Substitutions in a nanobody against FliS

The target is the flagellar secretion chaperone FliS from Eubacteriales: MLENPYQQYKQISIMTASPGELTLMLYDGCLKQIGLANKFIDSHEKKNIALQKAQAILTELMSTLDMDYEISYNLFHMYEFIFRLLVHANIKNSKEDLDHASALLSDLRQAWAETVNKHRRGLHNDE

The starting nanobody, numbered sequentially rather than by an antibody scheme, is: EVQLVESGGGLVQAGGSLRLSCVASGIDLEDSALAWYRQPPGNERDWVATIEGEIILYADSVKGRFTVSRDNAKNTLYLQMNSLEPEDTATYYCWDILDFIWGQGTLVTVSS

Predicted structure:
Amino acid sequence: MLENPYQQYKQISIMTASPGELTLMLYDGCLKQIGLANKFIDSHEKKNIALQKAQAILTELMSTLDMDYEISYNLFHMYEFIFRLLVHANIKNSKEDLDHASALLSDLRQAWAETVNKHRRGLHNDE
Amino acid sequence: EVQLVESGGGLVQAGGSLRLSCVASGIDLEDSALAWYRQPPGNERDWVATIEGEIILYADSVKGRFTVSRDNAKNTLYLQMNSLEPEDTATYYCWDILDFIWGQGTLVTVSS
């Protein structure tokens, strides 16, 4: 049985202490920094700075989670896995790990954006 | 090179008002997602407000009392704080989320 769209939508709205739009902004910031690390893979300093920023945004994302909800544990583990990919990519100069991290974050962003858009339509486009 | 500088903090009595400013140099604030955060003494950093384009968001604890705004011509982010309470005492930081630049903070102390 697939979850009721309202149940999934409501669950996502509750599982963080901050609005879903803030989470989208944090995803965009993190993706930008991973992209910069990829662009500057041959510059030790610029790559390292970008990846440290991406890791700090992942830490902020983890701190937004309300761990009273089961789905928050899955998100926490996904953020932690992406964090480890970035650490490994930085040590190994691995574009493959950067691409993997970026792909996972992009998938998360798409799911969050869809959920945030459904919430807005359900609330008749709040200002 | 690129920096955010907060100002406007100070000592104020409960019920009073302050306006904080965050001036950017080396980047344009217009196209970014911008936030105010605060760190009360001895506590973790808390989100206060965010502005991106026309989207404006507030933490429940400050809704109706605080107003965020942006002046693109001056490349400045503002936080108008009214009806201040002792619980609002904190160091206030501005953050450019997309460019990942934090300001150094400005202290607000609200005395009873």

All structures and binding effects described here are computed, and none is measured.

The first mutant is I97V+L98Q, in the binder's CDR3, where I97 packs against target M25 and L26, and L98 against target D28. Predicted binding deteriorates versus the starting design, which remains the running best. V97 keeps both partners, while Q98 shifts to target G29 and forms a backbone hydrogen bond with target Q33. Binder Y37 stops packing against target E60, so the new bond may not repay the lost packing.

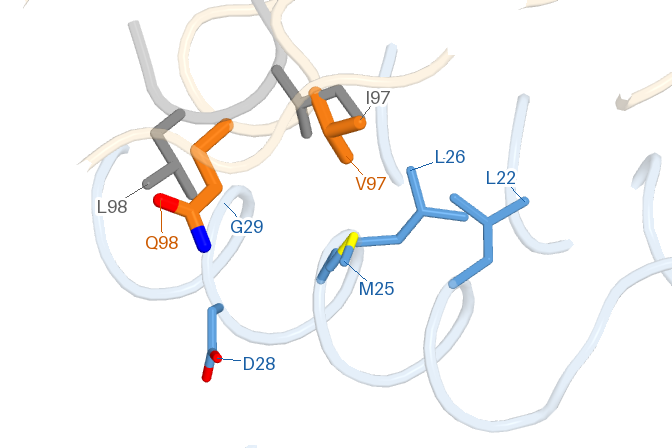
I97V+L98Q beside target M25, L26, D28 and G29, with old side chains in gray, new ones in orange and target residues in blue. These views use one predicted model apiece and draw its polar contacts as dashes; the text goes by what most predictions agree on, which may be fewer bonds.

T50M+D99S changes a CDR2 threonine that rests on target L22 and M25, and a CDR3 aspartate that forms a salt bridge with target K32. The modelled complex is much less stable. No reliable binding geometry emerges. Methionine may crowd the space that threonine fills, and serine may be too short to reach the lysine.

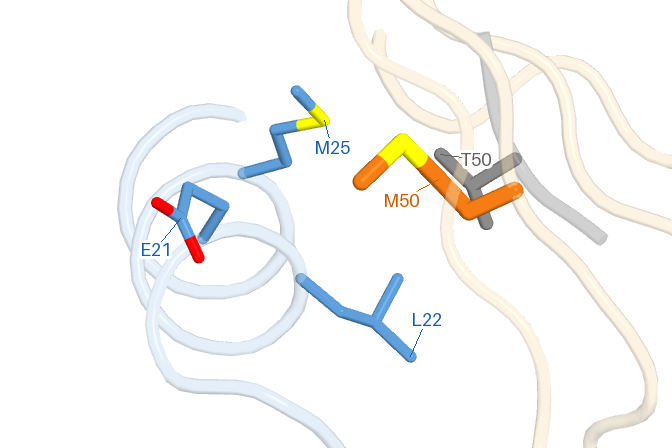
T50M with target E21, L22 and M25.

D99L+F100I replaces the same aspartate and its CDR3 neighbor F100, which lies against target K53, A56 and I57. The predicted effect is to weaken binding sharply, and the nanobody has no dependable placement. Leucine offers the lysine no polar partner, and isoleucine lacks the ring's broad face; either could be responsible.

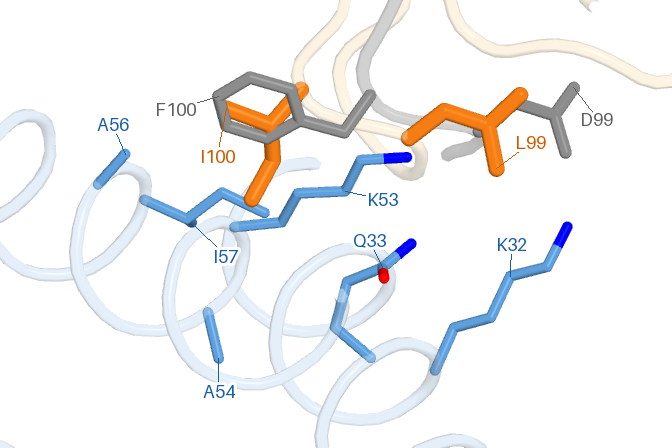
D99L+F100I laid onto the earlier pose, near target K32, K53, A56 and I57.

I55F+F100T pairs a CDR2 residue that only grazes target M25 with the ring covering target K53, A56 and I57. Modelling suggests that the binder loses much of its affinity, and its position becomes uncertain. A small, polar threonine probably leaves that helical patch uncovered, though the added bulk at 55 could also contribute.

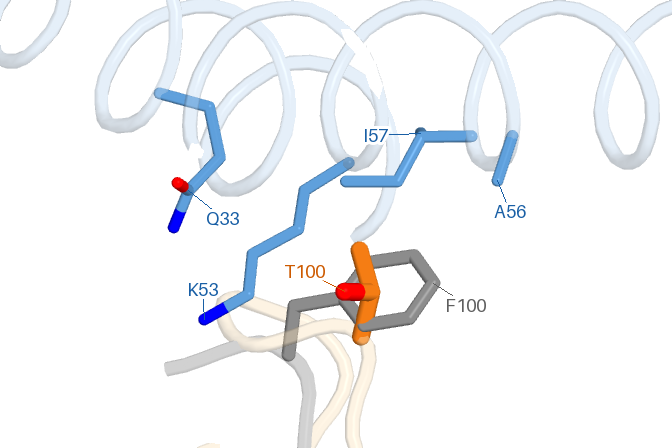
F100T superimposed on the earlier pose, with target K53, A56 and I57.

A33H+D99S alters a CDR1 alanine touching target M25, along with the aspartate paired with target K32. Against the running best, it likely loses on binding by a wide margin. The model cannot settle on a pose. Histidine may not fit so close to the methionine, but D99S is shared with an earlier large loss and could suffice.

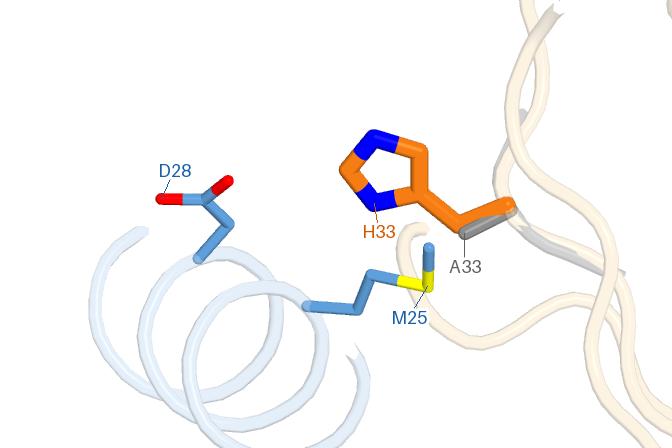
A33H beside target M25 and D28.

In S32D+E52Q, the binder's CDR1 serine has no steady target contact, and its CDR2 glutamate leans on target M25. Computed binding falls below that of the running best. D32 makes no steady contact either, and Q52 stays on M25. Binder L98 and D99 gain backbone hydrogen bonds to target Q33 and K53, respectively, so the contacts do not explain the decline.

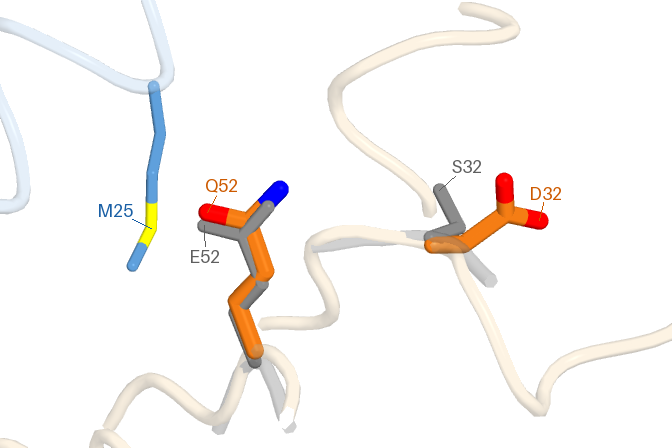
S32D+E52Q, with target M25.

E52A+L57V shortens two CDR2 side chains: E52, on target M25, and L57, on target P19 and E21 at the start of a helix. The predicted complex is far less stable, with no trustworthy pose. Both replacements may simply fall short of the surfaces that the longer residues reach.

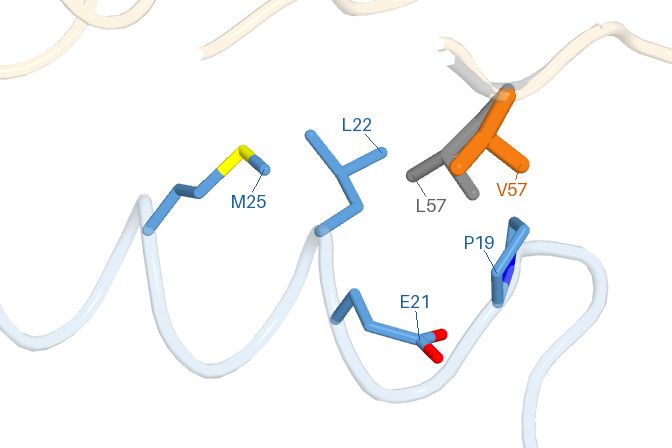
L57V placed on the earlier pose, near target P19, E21, L22 and M25.

L57K+W95D changes that leucine and the CDR3 tryptophan lying against target L26 and I57. In the model, this weakens binding greatly and leaves the docking unresolved. Aspartate would put a charge against two hydrophobic side chains, a plausible cause. Lysine may also suit the helix start poorly, since that end of a helix carries partial positive charge.

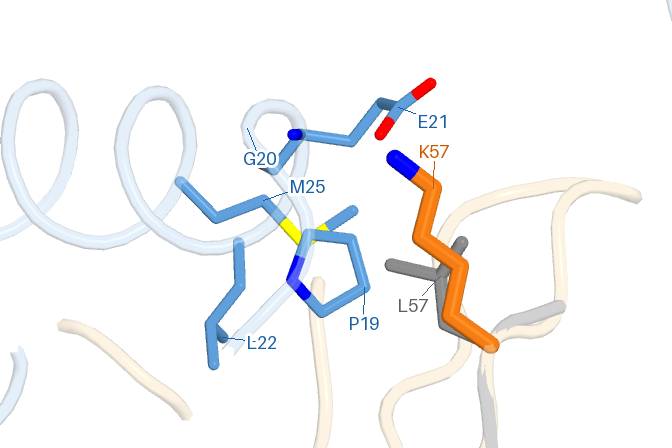
L57K laid onto the earlier pose, with target P19, G20, E21 and L22.

D99N+F100Q puts amides in place of the binder's partner for target K32 and its ring on target K53, A56 and I57. Modelling suggests a large loss of affinity, and no convincing pose is found. Asparagine can still hydrogen-bond to lysine, so the loss of the hydrophobic ring is the likelier cause, although the pair does not isolate it.

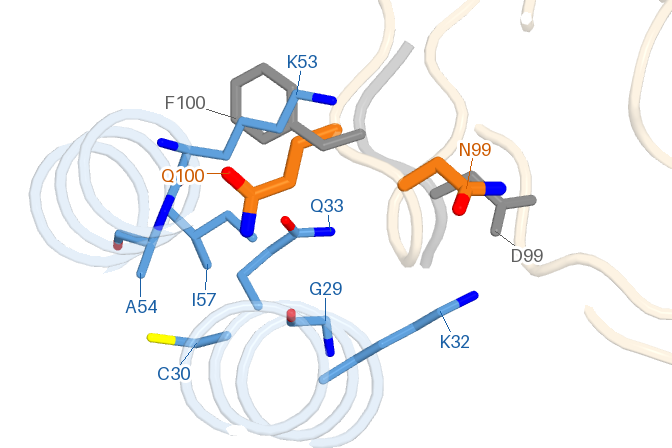
D99N+F100Q superimposed on the earlier pose, near target K32, Q33, K53 and I57.

L57I+L98E replaces the binder leucines that touch target P19 and E21, and target D28, respectively. It likely loses heavily to the running best on binding, and its placement is unreliable. Glutamate at 98 may be repelled by D28, while isoleucine, branching close to the backbone, may fit differently at 57.

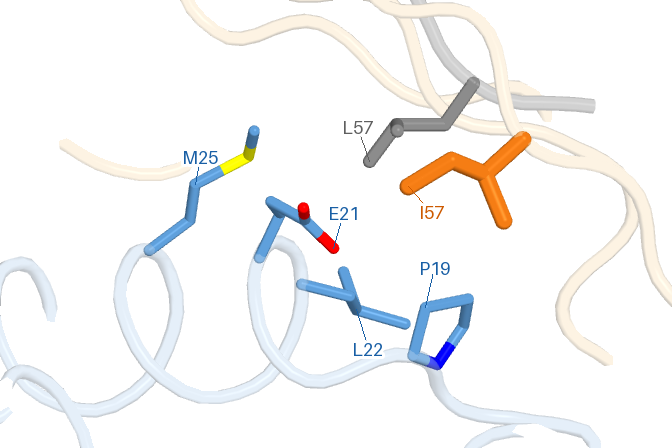
L57I with target P19, E21, L22 and M25.

L98D+F100W alters the CDR3 residues that meet target D28 and the target patch of K53, A56 and I57. Predicted binding deteriorates steeply, with no well-defined pose. An acid again lands near an acid, and tryptophan, though aromatic, may be too large for the site that phenylalanine occupies.

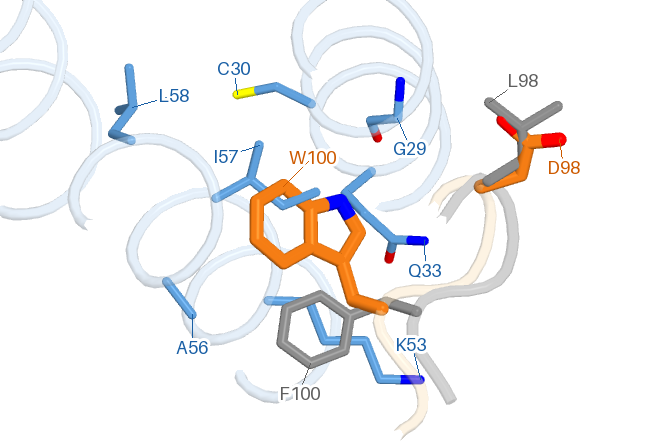
L98D+F100W placed on the earlier pose, near target G29, Q33, K53, A56 and I57.

E52F+L57Y brings aromatic rings to the CDR2 positions that contact target M25, and target P19 and E21. The computed complex is much less stable, and the binder's orientation is uncertain. Rigid, bulky rings may be hard to accommodate here, even beside hydrophobic target residues.

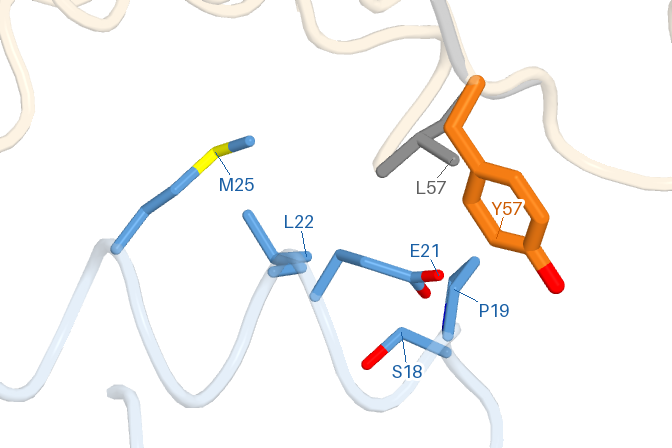
L57Y laid onto the earlier pose, with target P19, E21, L22 and M25.

E52Q+D99N converts two binder acids to amides, one on target M25 and the other salt-bridged to target K32. The predicted effect is to strengthen binding, and this mutant becomes the running best. Q52 keeps its packing, and N99 holds K32 through a hydrogen bond, so the salt bridge is dispensable in this setting. Neutral amides may cost less to pull out of water, or be less repelled by the target's nearby acids. Each substitution has appeared in a losing pair, and neither can be credited alone.

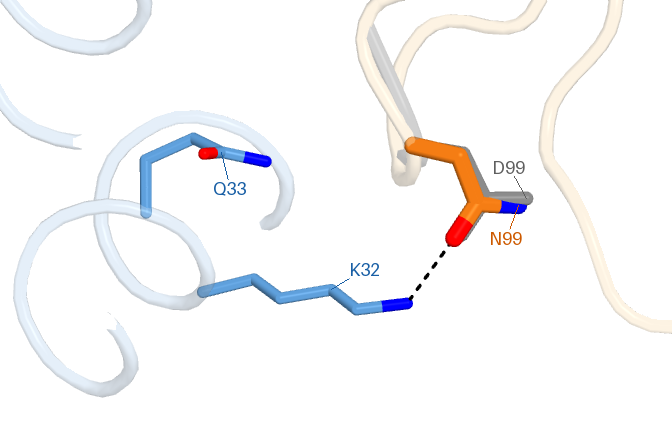
D99N beside target K32 and Q33.

L57F+L98P is built on that design, in which binder L57 touches target P19, E21 and L22, and binder L98 still touches target D28. Modelling suggests that affinity drops a long way, and no credible pose remains. Phenylalanine may crowd the helix start, and proline restricts the backbone and could distort CDR3.

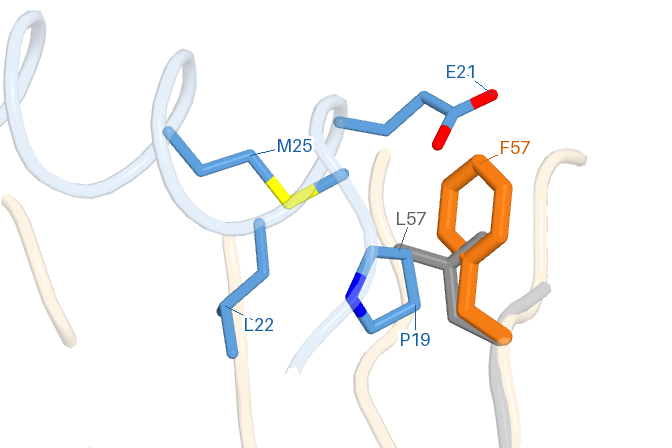
L57F superimposed on the earlier pose, near target P19, E21, L22 and M25.

L98Y+F100L adds a ring at the binder position facing target D28 and removes the one on target K53, A56 and I57. Against the running best, it likely loses badly on binding, with no secure placement. Leucine may not reproduce the flat packing of F100, and tyrosine may be too bulky at 98.

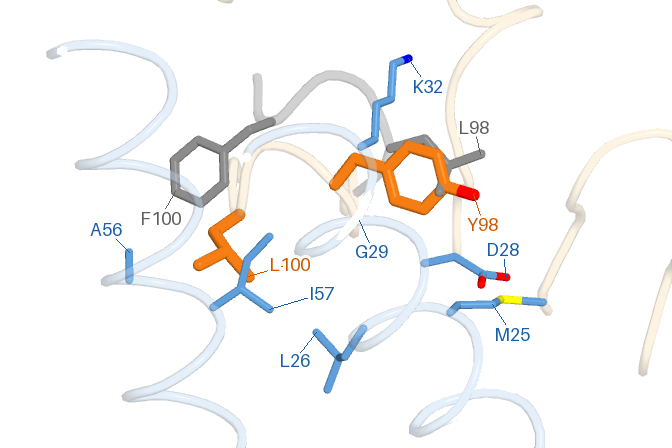
L98Y+F100L with target D28, G29, K32, A56 and I57.

I97G+L98I changes the CDR3 pair resting on target M25, L26 and D28. Predicted binding deteriorates markedly, and the pose is undetermined. Glycine removes the side chain from a hydrophobic contact and makes the loop more flexible, which probably matters more than exchanging leucine for its isomer.

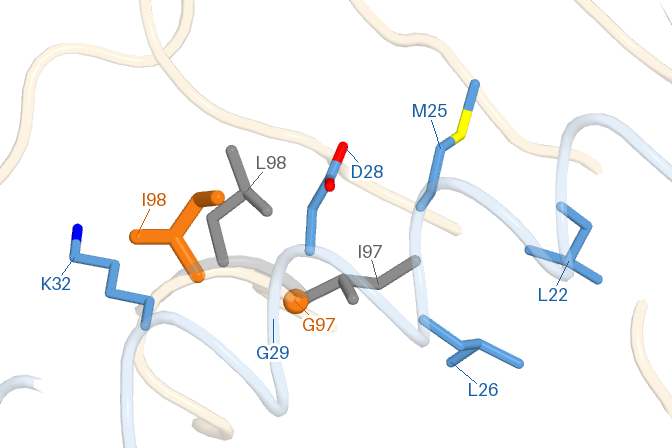
I97G+L98I placed on the earlier pose, near target M25, L26, D28 and G29.

D31G+L57E combines a CDR1 aspartate that has no steady target contact with the CDR2 leucine on target P19, E21 and L22. The modelled complex is far more stable, and this mutant becomes the running best. G31 remains without steady contact. E57 still packs against P19 and E21 and adds hydrogen bonds to the target backbone at G20, E21 and L22. Binder I55 shifts from target M25 to E21, and binder W47 loses target S18.

The first turn of a helix has unpaired backbone NH groups, and the glutamate probably caps them, which none of the other side chains tried at 57 could do in the same way. This would explain an acid being welcome so near target E21. D31G may also contribute, through loop shape or reduced charge.

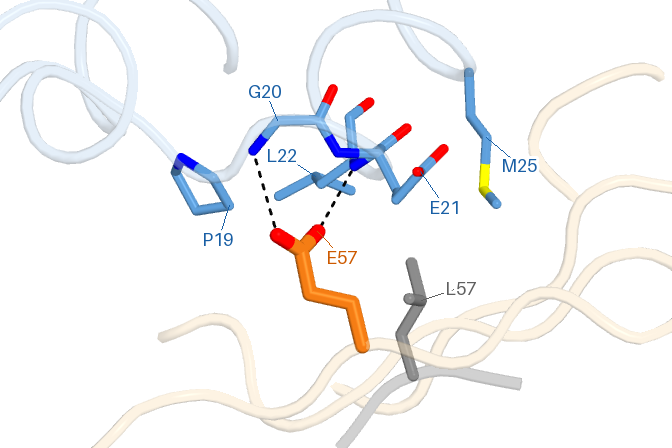
L57E with target P19, G20, E21 and L22.

I97V+L98M starts from that design, where binder I97 lies on target M25 and L26, and binder L98 touches target D28 and makes a backbone hydrogen bond with target K32. The computed effect is to weaken binding greatly, so the running best stands. V97 keeps its partners, M98 keeps its contacts and adds packing against K32, and binder Q52 loses target M25. These modest shifts hardly explain so large a drop. Both mutants containing I97V lose ground, hinting that isoleucine's extra carbon matters, but both also change position 98.

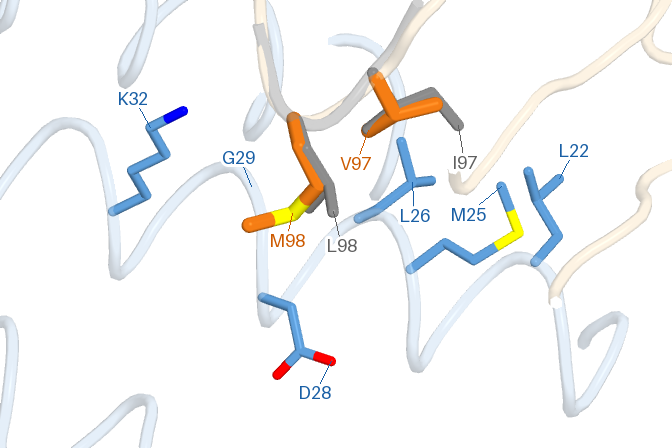
I97V+L98M beside target M25, L26, D28 and K32.

The best design overall carries D31G+E52Q+L57E+D99N. It is predicted to bind far better than the start, with a confidently modelled interface: EVQLVESGGGLVQAGGSLRLSCVASGIDLEGSALAWYRQPPGNERDWVATIQGEIIEYADSVKGRFTVSRDNAKNTLYLQMNSLEPEDTATYYCWDILNFIWGQGTLVTVSS

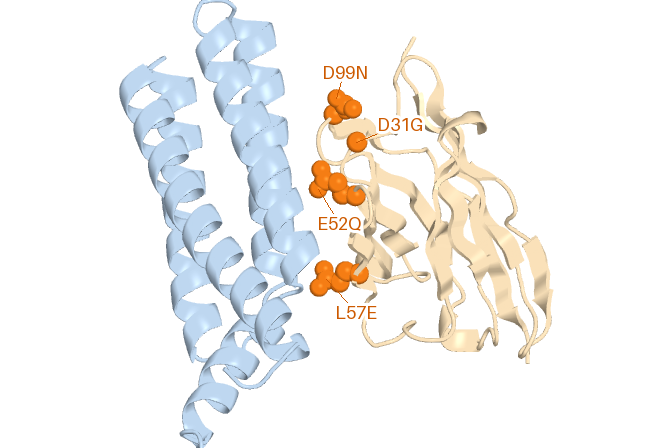
The whole final complex, with the target in pale blue, the binder in pale orange and the side chains that differ from the start as orange spheres.

The predictions favor a binder that covers the target's hydrophobic helical surface and adds polar partners around it. Binder A33, T50, Q52 and I97 gather around target M25, framework W47 covers target P19 and L22, W95 covers target L26 and I57, and F100 lies on target K53, A56 and I57. The favored side chains are compact at 33 and 50, a large hydrophobic ring at 95, isoleucine at 97, leucine at 98 and phenylalanine at 100. For polar contacts, the models favor glutamate at 57 facing the target backbone from G20 to L22, and the amide pair Q52 and N99, the latter bonding to target K32. Framework Y37 keeps its hydrogen bond to target E60.

The predictions argue against acids at binder 95 or 98, rings at 52, rings, lysine or beta-branched residues at 57, shrinking I97, and replacing F100 with anything smaller, polar or bulkier. Every mutant carries two substitutions, so these preferences are inferred from pairs, and none is established for a single position.